The binder covers a patch of the 16S rRNA methyltransferase RsmD where a helix bearing charged side chains and alanines lies beside a β-strand, with a loop joining the two. It is a 90-residue minibinder. All structures and binding outcomes here come from computation rather than measurement.

Target sequence: MTRIVGGTLGGRRIAAPPGAGTRPTSDRVREALFSAVQAELDLDGARVADLYAGSGAVGLEALSRGAAHVLLVESDPRAARVIRENVAALRAAPAARLVTGKVATVLAAGPDGGPYDVVFADPPYAVPDGEITAMLAALVGGGWLAPDALVVVERSSRTGPVEWVEGVTGERSRRYGETTLWYGRRS

Starting binder: MKKYEVSLVAQIEAKENGKEILFLFYIVEDEDGKYYYFVEKNGKLILIKDKDAFFDKIDELIEKAGISATPPLTEEEAEEILKKVREILQ

Predicted starting complex, target first:
């Protein structure tokens, strides 16, 4: 069980997917994430993508804080069921949209409704670094990133730096114990 | 009149008996917080009493389709669905 931290849905509880492979971002890390994001851009009216959505907590937080559209991508059927229940419980449709499928497949299909202002990716730790780099390249090459879009990648702190790609410039990182948030910007 | 909220939670095209069928899956919440699960197939809305059967069907269809994107409902579409919901739940 986790909760929406801030915004219009603040304090609302949401379900988390079962299983050992799921690692939810803590409420504190999510608050710090959104404080950093909102220092850079106004979420009001923004288009936000949450590419490894899990429970949808990050994407639903963005919706609570004013995003006009949130894409939630999740390939695991158990996590997708949890997202559907959370979206219904929060009455977040039509603003929150779930796409079930692998991130690579979704990105190859292109953005529906135009590019995104913020992209979050919190892939499972088992996802190799090469797949993260390919994801970033697909974001650039597929037209997923609006001008000055912010891309945030969460990885284990034991992993080396995110390898950014042409079109996305790494700007900073912030460590929270065993997890590190890597911030990049469409250049 | 009892108030309901409807969410479209999956939309999947899949073949059934050689024909391409559009399946639409809705979760409906009443004012008391009770949930109802509906499938629309060929324009007909059907109540699914078993929550697990509802989600198992979604999973089955997505496994065959490989990817599923759920578009938002317009206000007009939501009201049309709710008229049918009210007739079914009375």
């Amino acid at each position: 069980m986790t909760r929406i931290v801030g915004g219009t849905l603040g304090g609302r509880r949401i379900a988390a997917p079962p299983g050992a492979g799921t690692r939810p971002t803590s409420d504190r890390v999510r608050e710090a994430l959104f404080s950093a994001v909102q220092a850079e851009l106004d979420l009001d009216g923004a288009r936000v993508a949450d590419l490894y959505a899990g429970s949808g907590a990050v994407g639903l937080e963005a919706l609570s804080r004013g995003a006009a559209h949130v894409l939630l991508v999740e390939s695991d059927p158990r996590a997708a069921r949890v997202i559907r229940e959370n979206v219904a419980a929060l009455r977040a449709a039509p603003a929150a949209r779930l796409v079930t499928g692998k991130v690579a497949t979704v990105l190859a299909a292109g953005p529906d409704g135009g590019p995104y202002d913020v992209v979050f990716a919190d892939p499972p730790y088992a996802v190799p670094d090469g797949e993260i780099t390919a994801m970033l390249a697909a974001l650039v090459g597929g037209g997923w990133l609006a001008p000055d879009a912010l891309v945030v990648v969460e990885r284990s702190s034991r992993t080396g730096p995110v390898e950014w790609v042409e079109g996305v410039t790494g700007e900073r990182s912030r460590r929270y114990g065993e997890t590190t948030l890597w911030y990049g910007r469409r250049s | 009149m009892k108030k309901y909220e409807v969410s479209l939670v999956a939309q999947i095209e899949a073949k059934e008996n050689g024909k391409e069928i559009l399946f639409l899956f809705y979760i409906v919440e009443d004012e008391d917080g009770k949930y109802y699960y509906f499938v629309e197939k060929n324009g007909k809305l059907i109540l699914i009493k078993d929550k697990d059967a509802f989600f198992d069907k979604i999973d089955e269809l997505i496994e065959k389709a490989g990817i599923s994107a759920t578009p938002p409902l317009t206000e007009e579409e939501a009201e049309e669905i709710l008229k049918k919901v009210r007739e079914i739940l009375q």

Each step makes substitutions in the parent sequence, meaning the best binder so far.

## Step 1: E29W, I62Q

Problem: What do E29W, in the binder's second strand, and I62Q, in its first helix, do together?

Solution: The variant is inferior by the score and is dropped. Binder Glu29 loses the charge that pairs with target Arg91, and Ile62, which rests on target Thr100, turns polar. Either could matter, but the variant has no reliable placement to inspect.

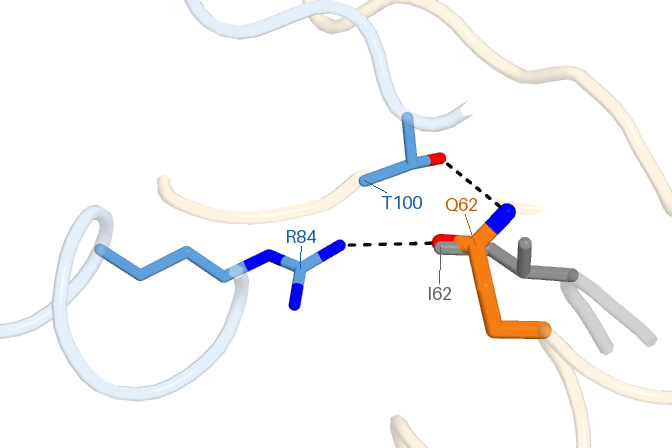
I62Q near target Arg84 and Thr100, with the old side chain gray, the new one orange and target residues blue. In every panel, a dashed line is a polar contact in that particular model; only those that persist from model to model count as bonds in the text.

## Step 2: E5D, T70Q

Problem: How does the binder fare with E5D in its first strand and T70Q in a loop?

Solution: It is expected to be a weaker binder, so the parent sequence stays. There, binder Glu5 lies against target Arg91, and Thr70 shares a backbone hydrogen bond with target Leu98. Aspartate has less reach, and glutamine lacks threonine's strand-favoring branch, though an uncertain pose leaves both explanations open.

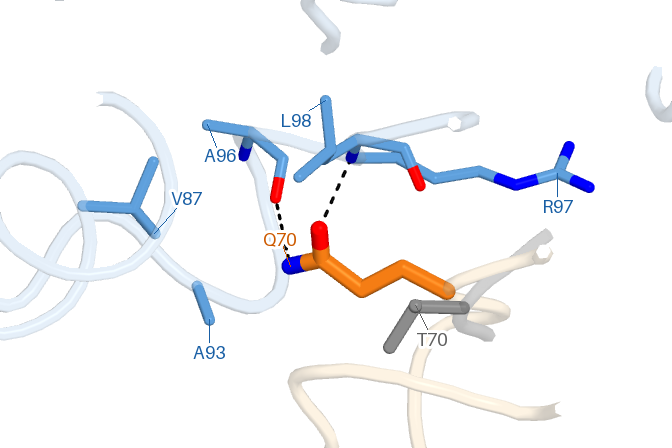
T70Q beside target Arg97 and Leu98.

## Step 3: S7L, I67M, P72V

Problem: What happens when first-strand S7L joins the loop substitutions I67M and P72V?

Solution: The trio is inferior by the score and is discarded. Binder Ser7, Ile67 and Pro72 originally meet target Ala88, Val99 and Pro94, respectively. Losing a branched side chain and a rigid proline may loosen the loop, but the new contacts cannot be established.

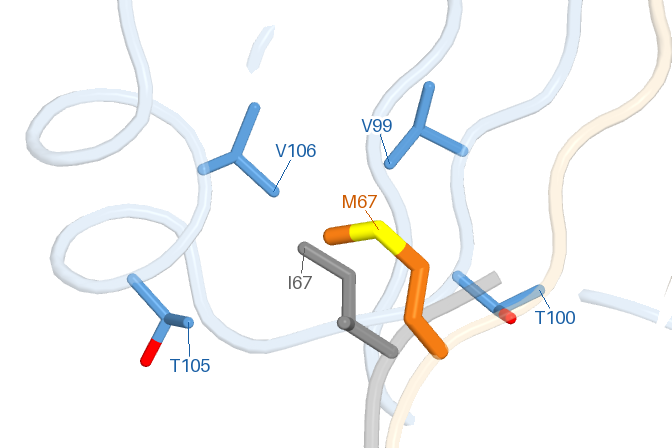
I67M, overlaid on the parent's pose, near target Val99, Thr100, Thr105 and Val106.

## Step 4: F55E, L73Y

Problem: What comes of F55E in the first helix plus L73Y in the loop?

Solution: This is expected to be a much stronger binder and becomes the parent sequence. Binder Phe55 lies against target Arg81, Arg84 and Glu85; Glu55 keeps the Arg81 contact and forms a salt bridge with Arg84. Binder Tyr73 settles on target Ala93 and Pro94, where leucine only grazes Pro94.

Elsewhere, binder Thr70 gains contact with target Arg97, while three links go: Val9's hydrogen bond to target Arg84, Asp52's salt bridge to target Arg81 and Pro72's contact with target Pro94. Better charge matching, fuller packing or both plausibly outweigh these losses.

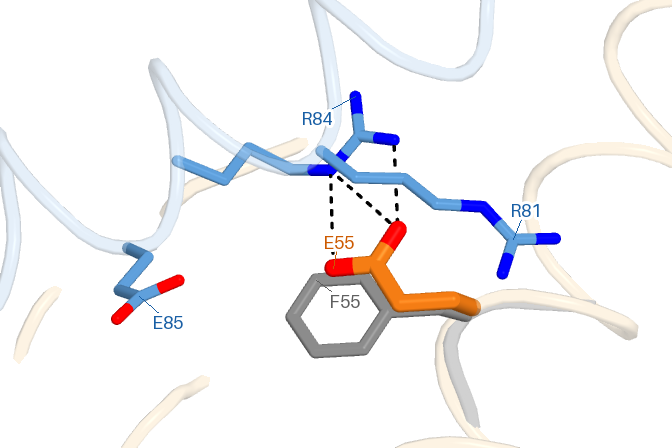
F55E among target Arg81, Arg84 and Glu85.

## Step 5: I27Q, E29S

Problem: What is the effect of I27Q and E29S in the second strand?

Solution: The pair is far inferior by the score and is rejected. No dependable pose emerges, but the likely costs are binder Ile27's hydrophobic contact with target Ala88 and Glu29's salt bridge with target Arg91.

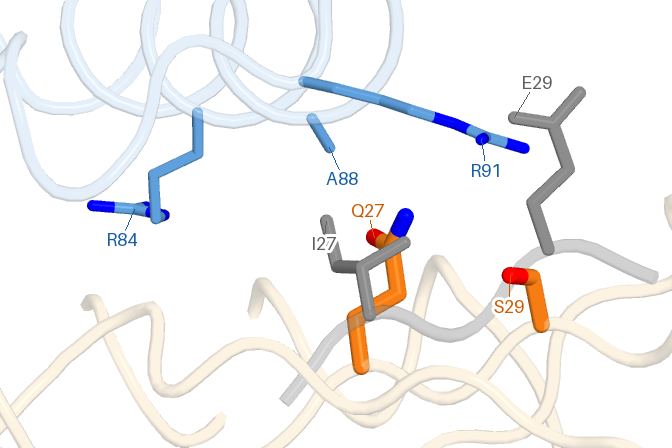
I27Q and E29S near target Arg84, Ala88 and Arg91.

## Step 6: S68E

Problem: What does the loop substitution S68E do alone?

Solution: A much weaker binder is expected, so serine stays. Binder Glu68 still hydrogen-bonds to target Thr100, but serine's backbone pairing with it disappears, as does Thr70's with target Leu98. Binder Ile67 and Tyr73 also leave target Val99 and Ala93, respectively. One longer, charged side chain appears to unzip the loop from the target strand.

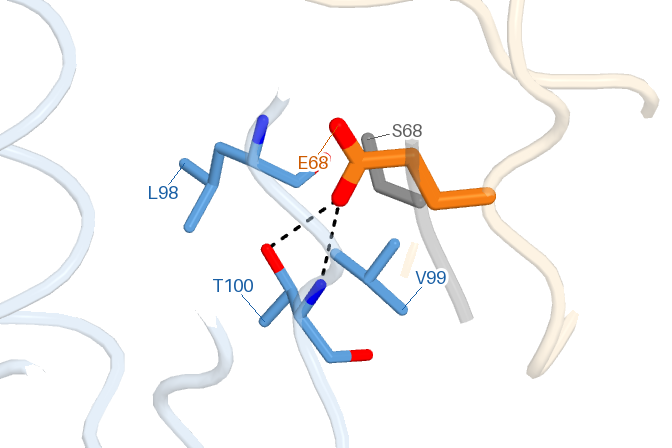
S68E beside target Leu98, Val99 and Thr100.

## Step 7: E5S, E55Y, T70E

Problem: How do E5S in the first strand, E55Y in the first helix and T70E in the loop combine?

Solution: The result is far inferior by the score and is set aside. Binder Glu5 and Glu55 lose the charges that, in the current parent, pair with target Arg91 and Arg84. Replacing binder Thr70 may also disturb its hydrogen bonds to target Leu98. The new pose is unresolved.

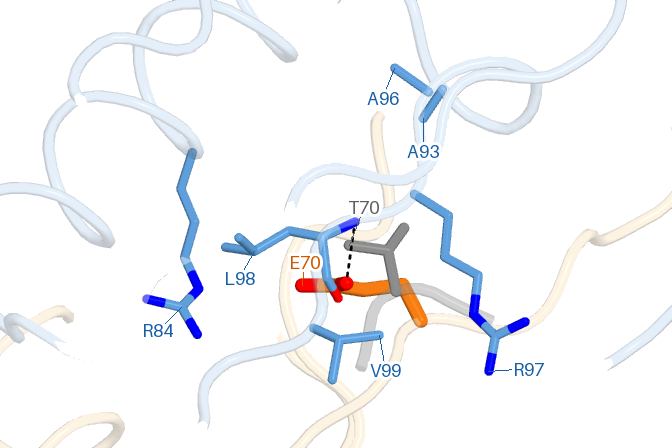
T70E near target Arg97, Leu98 and Val99.

## Step 8: K51A, E55Y

Problem: What about K51A with E55Y, both in the first helix?

Solution: The variant is expected to be a far weaker binder and is not kept. It cannot be placed reliably, but neither new side chain can form the salt bridges joining binder Lys51 to target Glu85 and binder Glu55 to target Arg84, which may explain the drop.

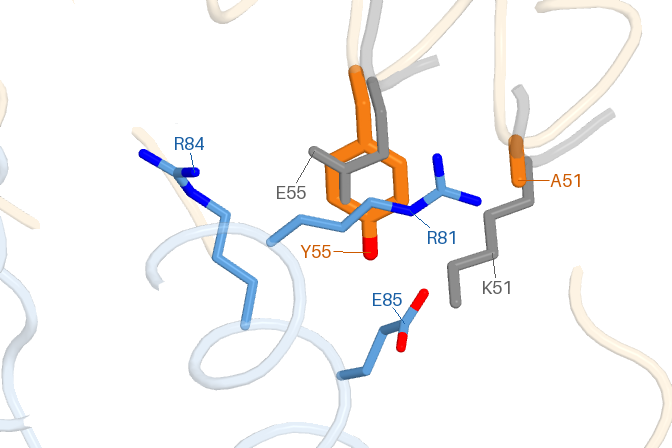
K51A and E55Y near target Arg81, Arg84 and Glu85.

## Step 9: A69M

Problem: How does A69M, in the loop, compare?

Solution: It is about level by the score, and alanine stays. Binder Ala69 only brushes target Arg97, Leu98 and Val99, and methionine brushes the latter two. The extra length seems to find nothing to grip.

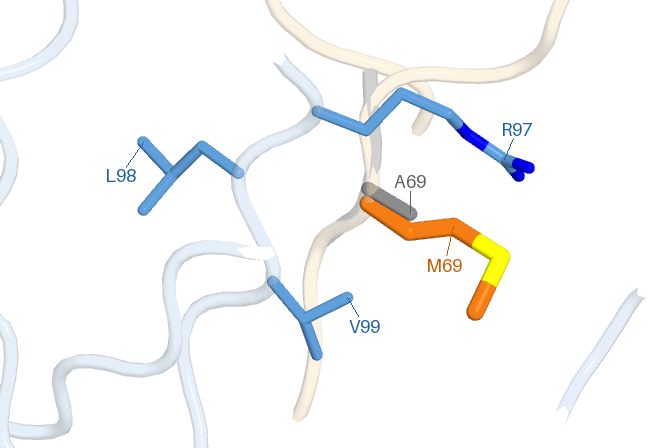
A69M beside target Arg97, Leu98 and Val99.

## Step 10: S7L

Problem: What does first-strand S7L do by itself?

Solution: It is superior by the score and joins the parent sequence. Binder Leu7 keeps serine's contact with target Ala88 and also reaches Arg91, while binder Leu8 now meets target Arg84 and Val87. This hydrophobic packing apparently outweighs the packing lost by binder Glu5, Val9 and Ile27. The decline in step 3 may therefore reflect its other substitutions or its different parent.

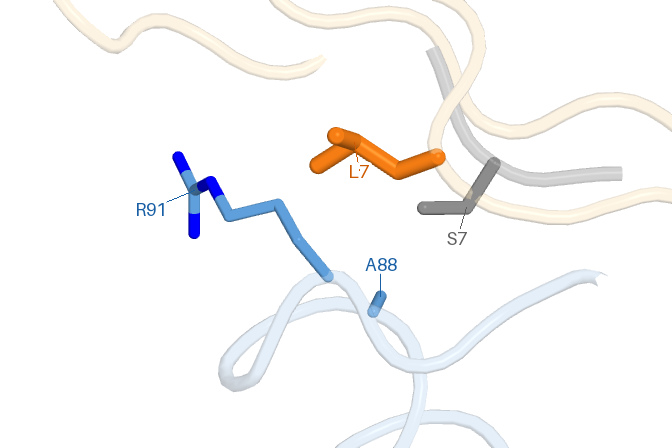
S7L next to target Ala88 and Arg91.

## Step 11: L7Y, L8M, E29R

Problem: What follows from L7Y, L8M and E29R across the first two strands?

Solution: By the score they are far inferior, and none is kept. Binder Tyr7 trades target Ala88 for Ala93, Met8 loses leucine's hold on target Arg84 and Val87, and Arg29 puts a positive charge beside target Arg91. Binder Glu5, Val9 and Ile27 regain contacts, but repulsion and lost leucine packing probably dominate.

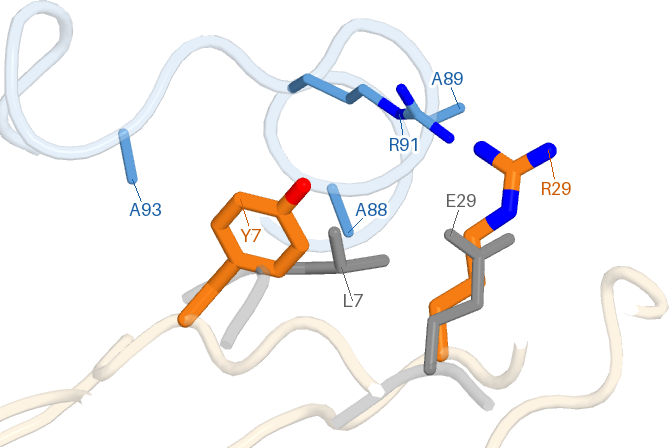
L7Y and E29R near target Ala88, Arg91 and Ala93.

## Step 12: I62V

Problem: What happens when I62V trims a side chain in the first helix?

Solution: A stronger binder is expected, and valine is carried forward. Binder Ile62 rests on target Thr100, whereas Val62 hardly reaches it. The contacts do not explain the gain.

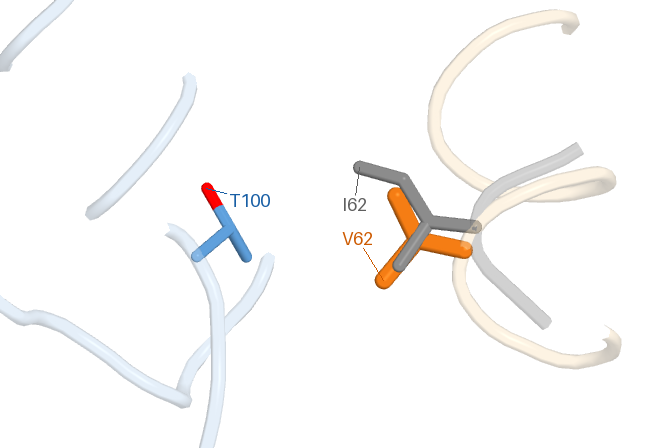
I62V beside target Thr100.

## Step 13: E5I

Problem: How does E5I fare in the first strand?

Solution: The score is essentially unchanged, so the parent sequence stands. Binder Ile5 leans on target Arg91, which Glu5 by now only skims, but that packing appears to add little.

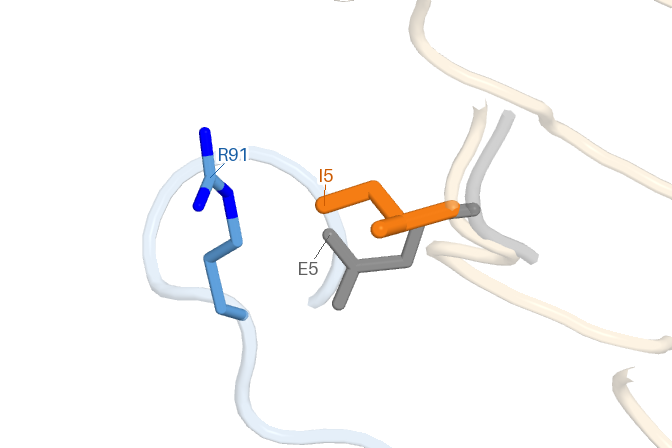
E5I next to target Arg91.

## Step 14: E5S, I21T, S68N

Problem: What do E5S and I21T in the strands do alongside S68N in the loop?

Solution: The variant is far inferior by the score and is dropped. Binder Glu5 scarcely meets the target and Ile21 has no consistent contact, whereas Ser68 hydrogen-bonds to target Thr100. Step 6 makes S68N the main suspect, though it is not isolated and the new pose is uncertain.

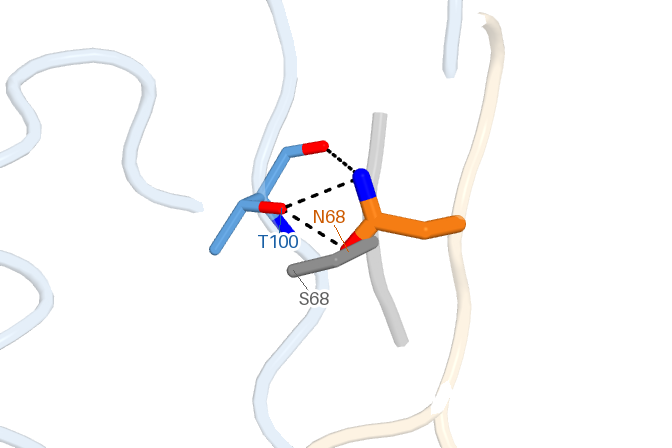
S68N beside target Thr100.

## Step 15: A10N, Q11K, E75K

Problem: What results from A10N and Q11K in the first strand, with E75K in the second helix?

Solution: The set is superior by the score and is kept. None of the original residues contacts the target consistently. Binder Asn10 only grazes target Arg84, and neither lysine finds a lasting partner, so the contacts leave the gain unexplained.

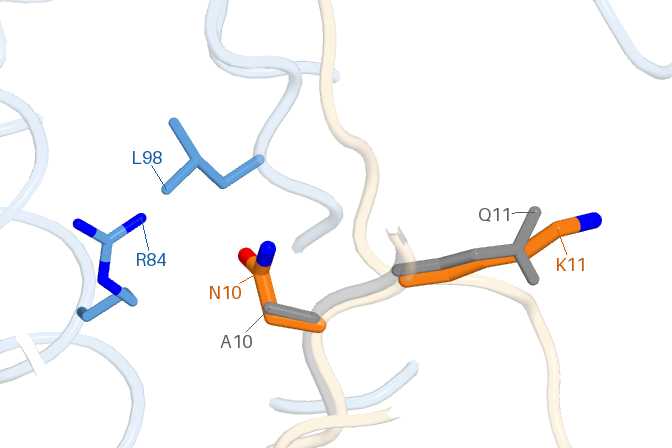
A10N and Q11K with target Arg84 and Leu98.

## What this target wants

The best design carries S7L, A10N, Q11K, F55E, I62V, L73Y and E75K. Its interface is confidently modelled, and it is expected to be a much stronger binder than the start.

Final binder: MKKYEVLLVNKIEAKENGKEILFLFYIVEDEDGKYYYFVEKNGKLILIKDKDAFEDKIDELVEKAGISATPPYTKEEAEEILKKVREILQ

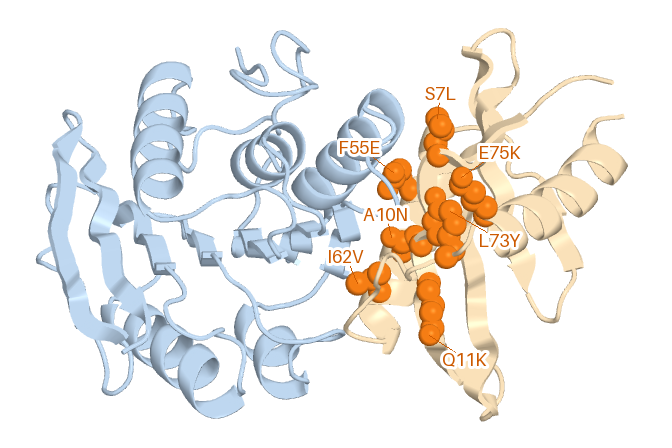
The final complex, with the target pale blue, the binder pale orange and side chains that differ from the start as orange spheres.

Along the target helix and adjoining loop, the predictions favor complementary charges: binder Glu29 for target Arg91, Lys51 for target Glu85, Glu55 for target Arg84, and Asp56 and Asp59 for target Arg81. They also favor aliphatic packing, with binder Leu7 on target Ala88 and Arg91, Leu8 on target Val87 and Arg84, and Ile58 on target Arg84.

Along the target strand, they favor a small serine at binder position 68 and a branched threonine at 70, whose backbones pair with target Thr100 and Leu98. Flanking these, binder Ile67, Pro72 and Tyr73 supply nonpolar surface for target Val99, Arg97 and Pro94, respectively.

The predictions disfavor longer side chains at binder positions 68 and 70, loss of the salt bridges, and positive charge beside target Arg91, although among these changes only S68E is tested alone.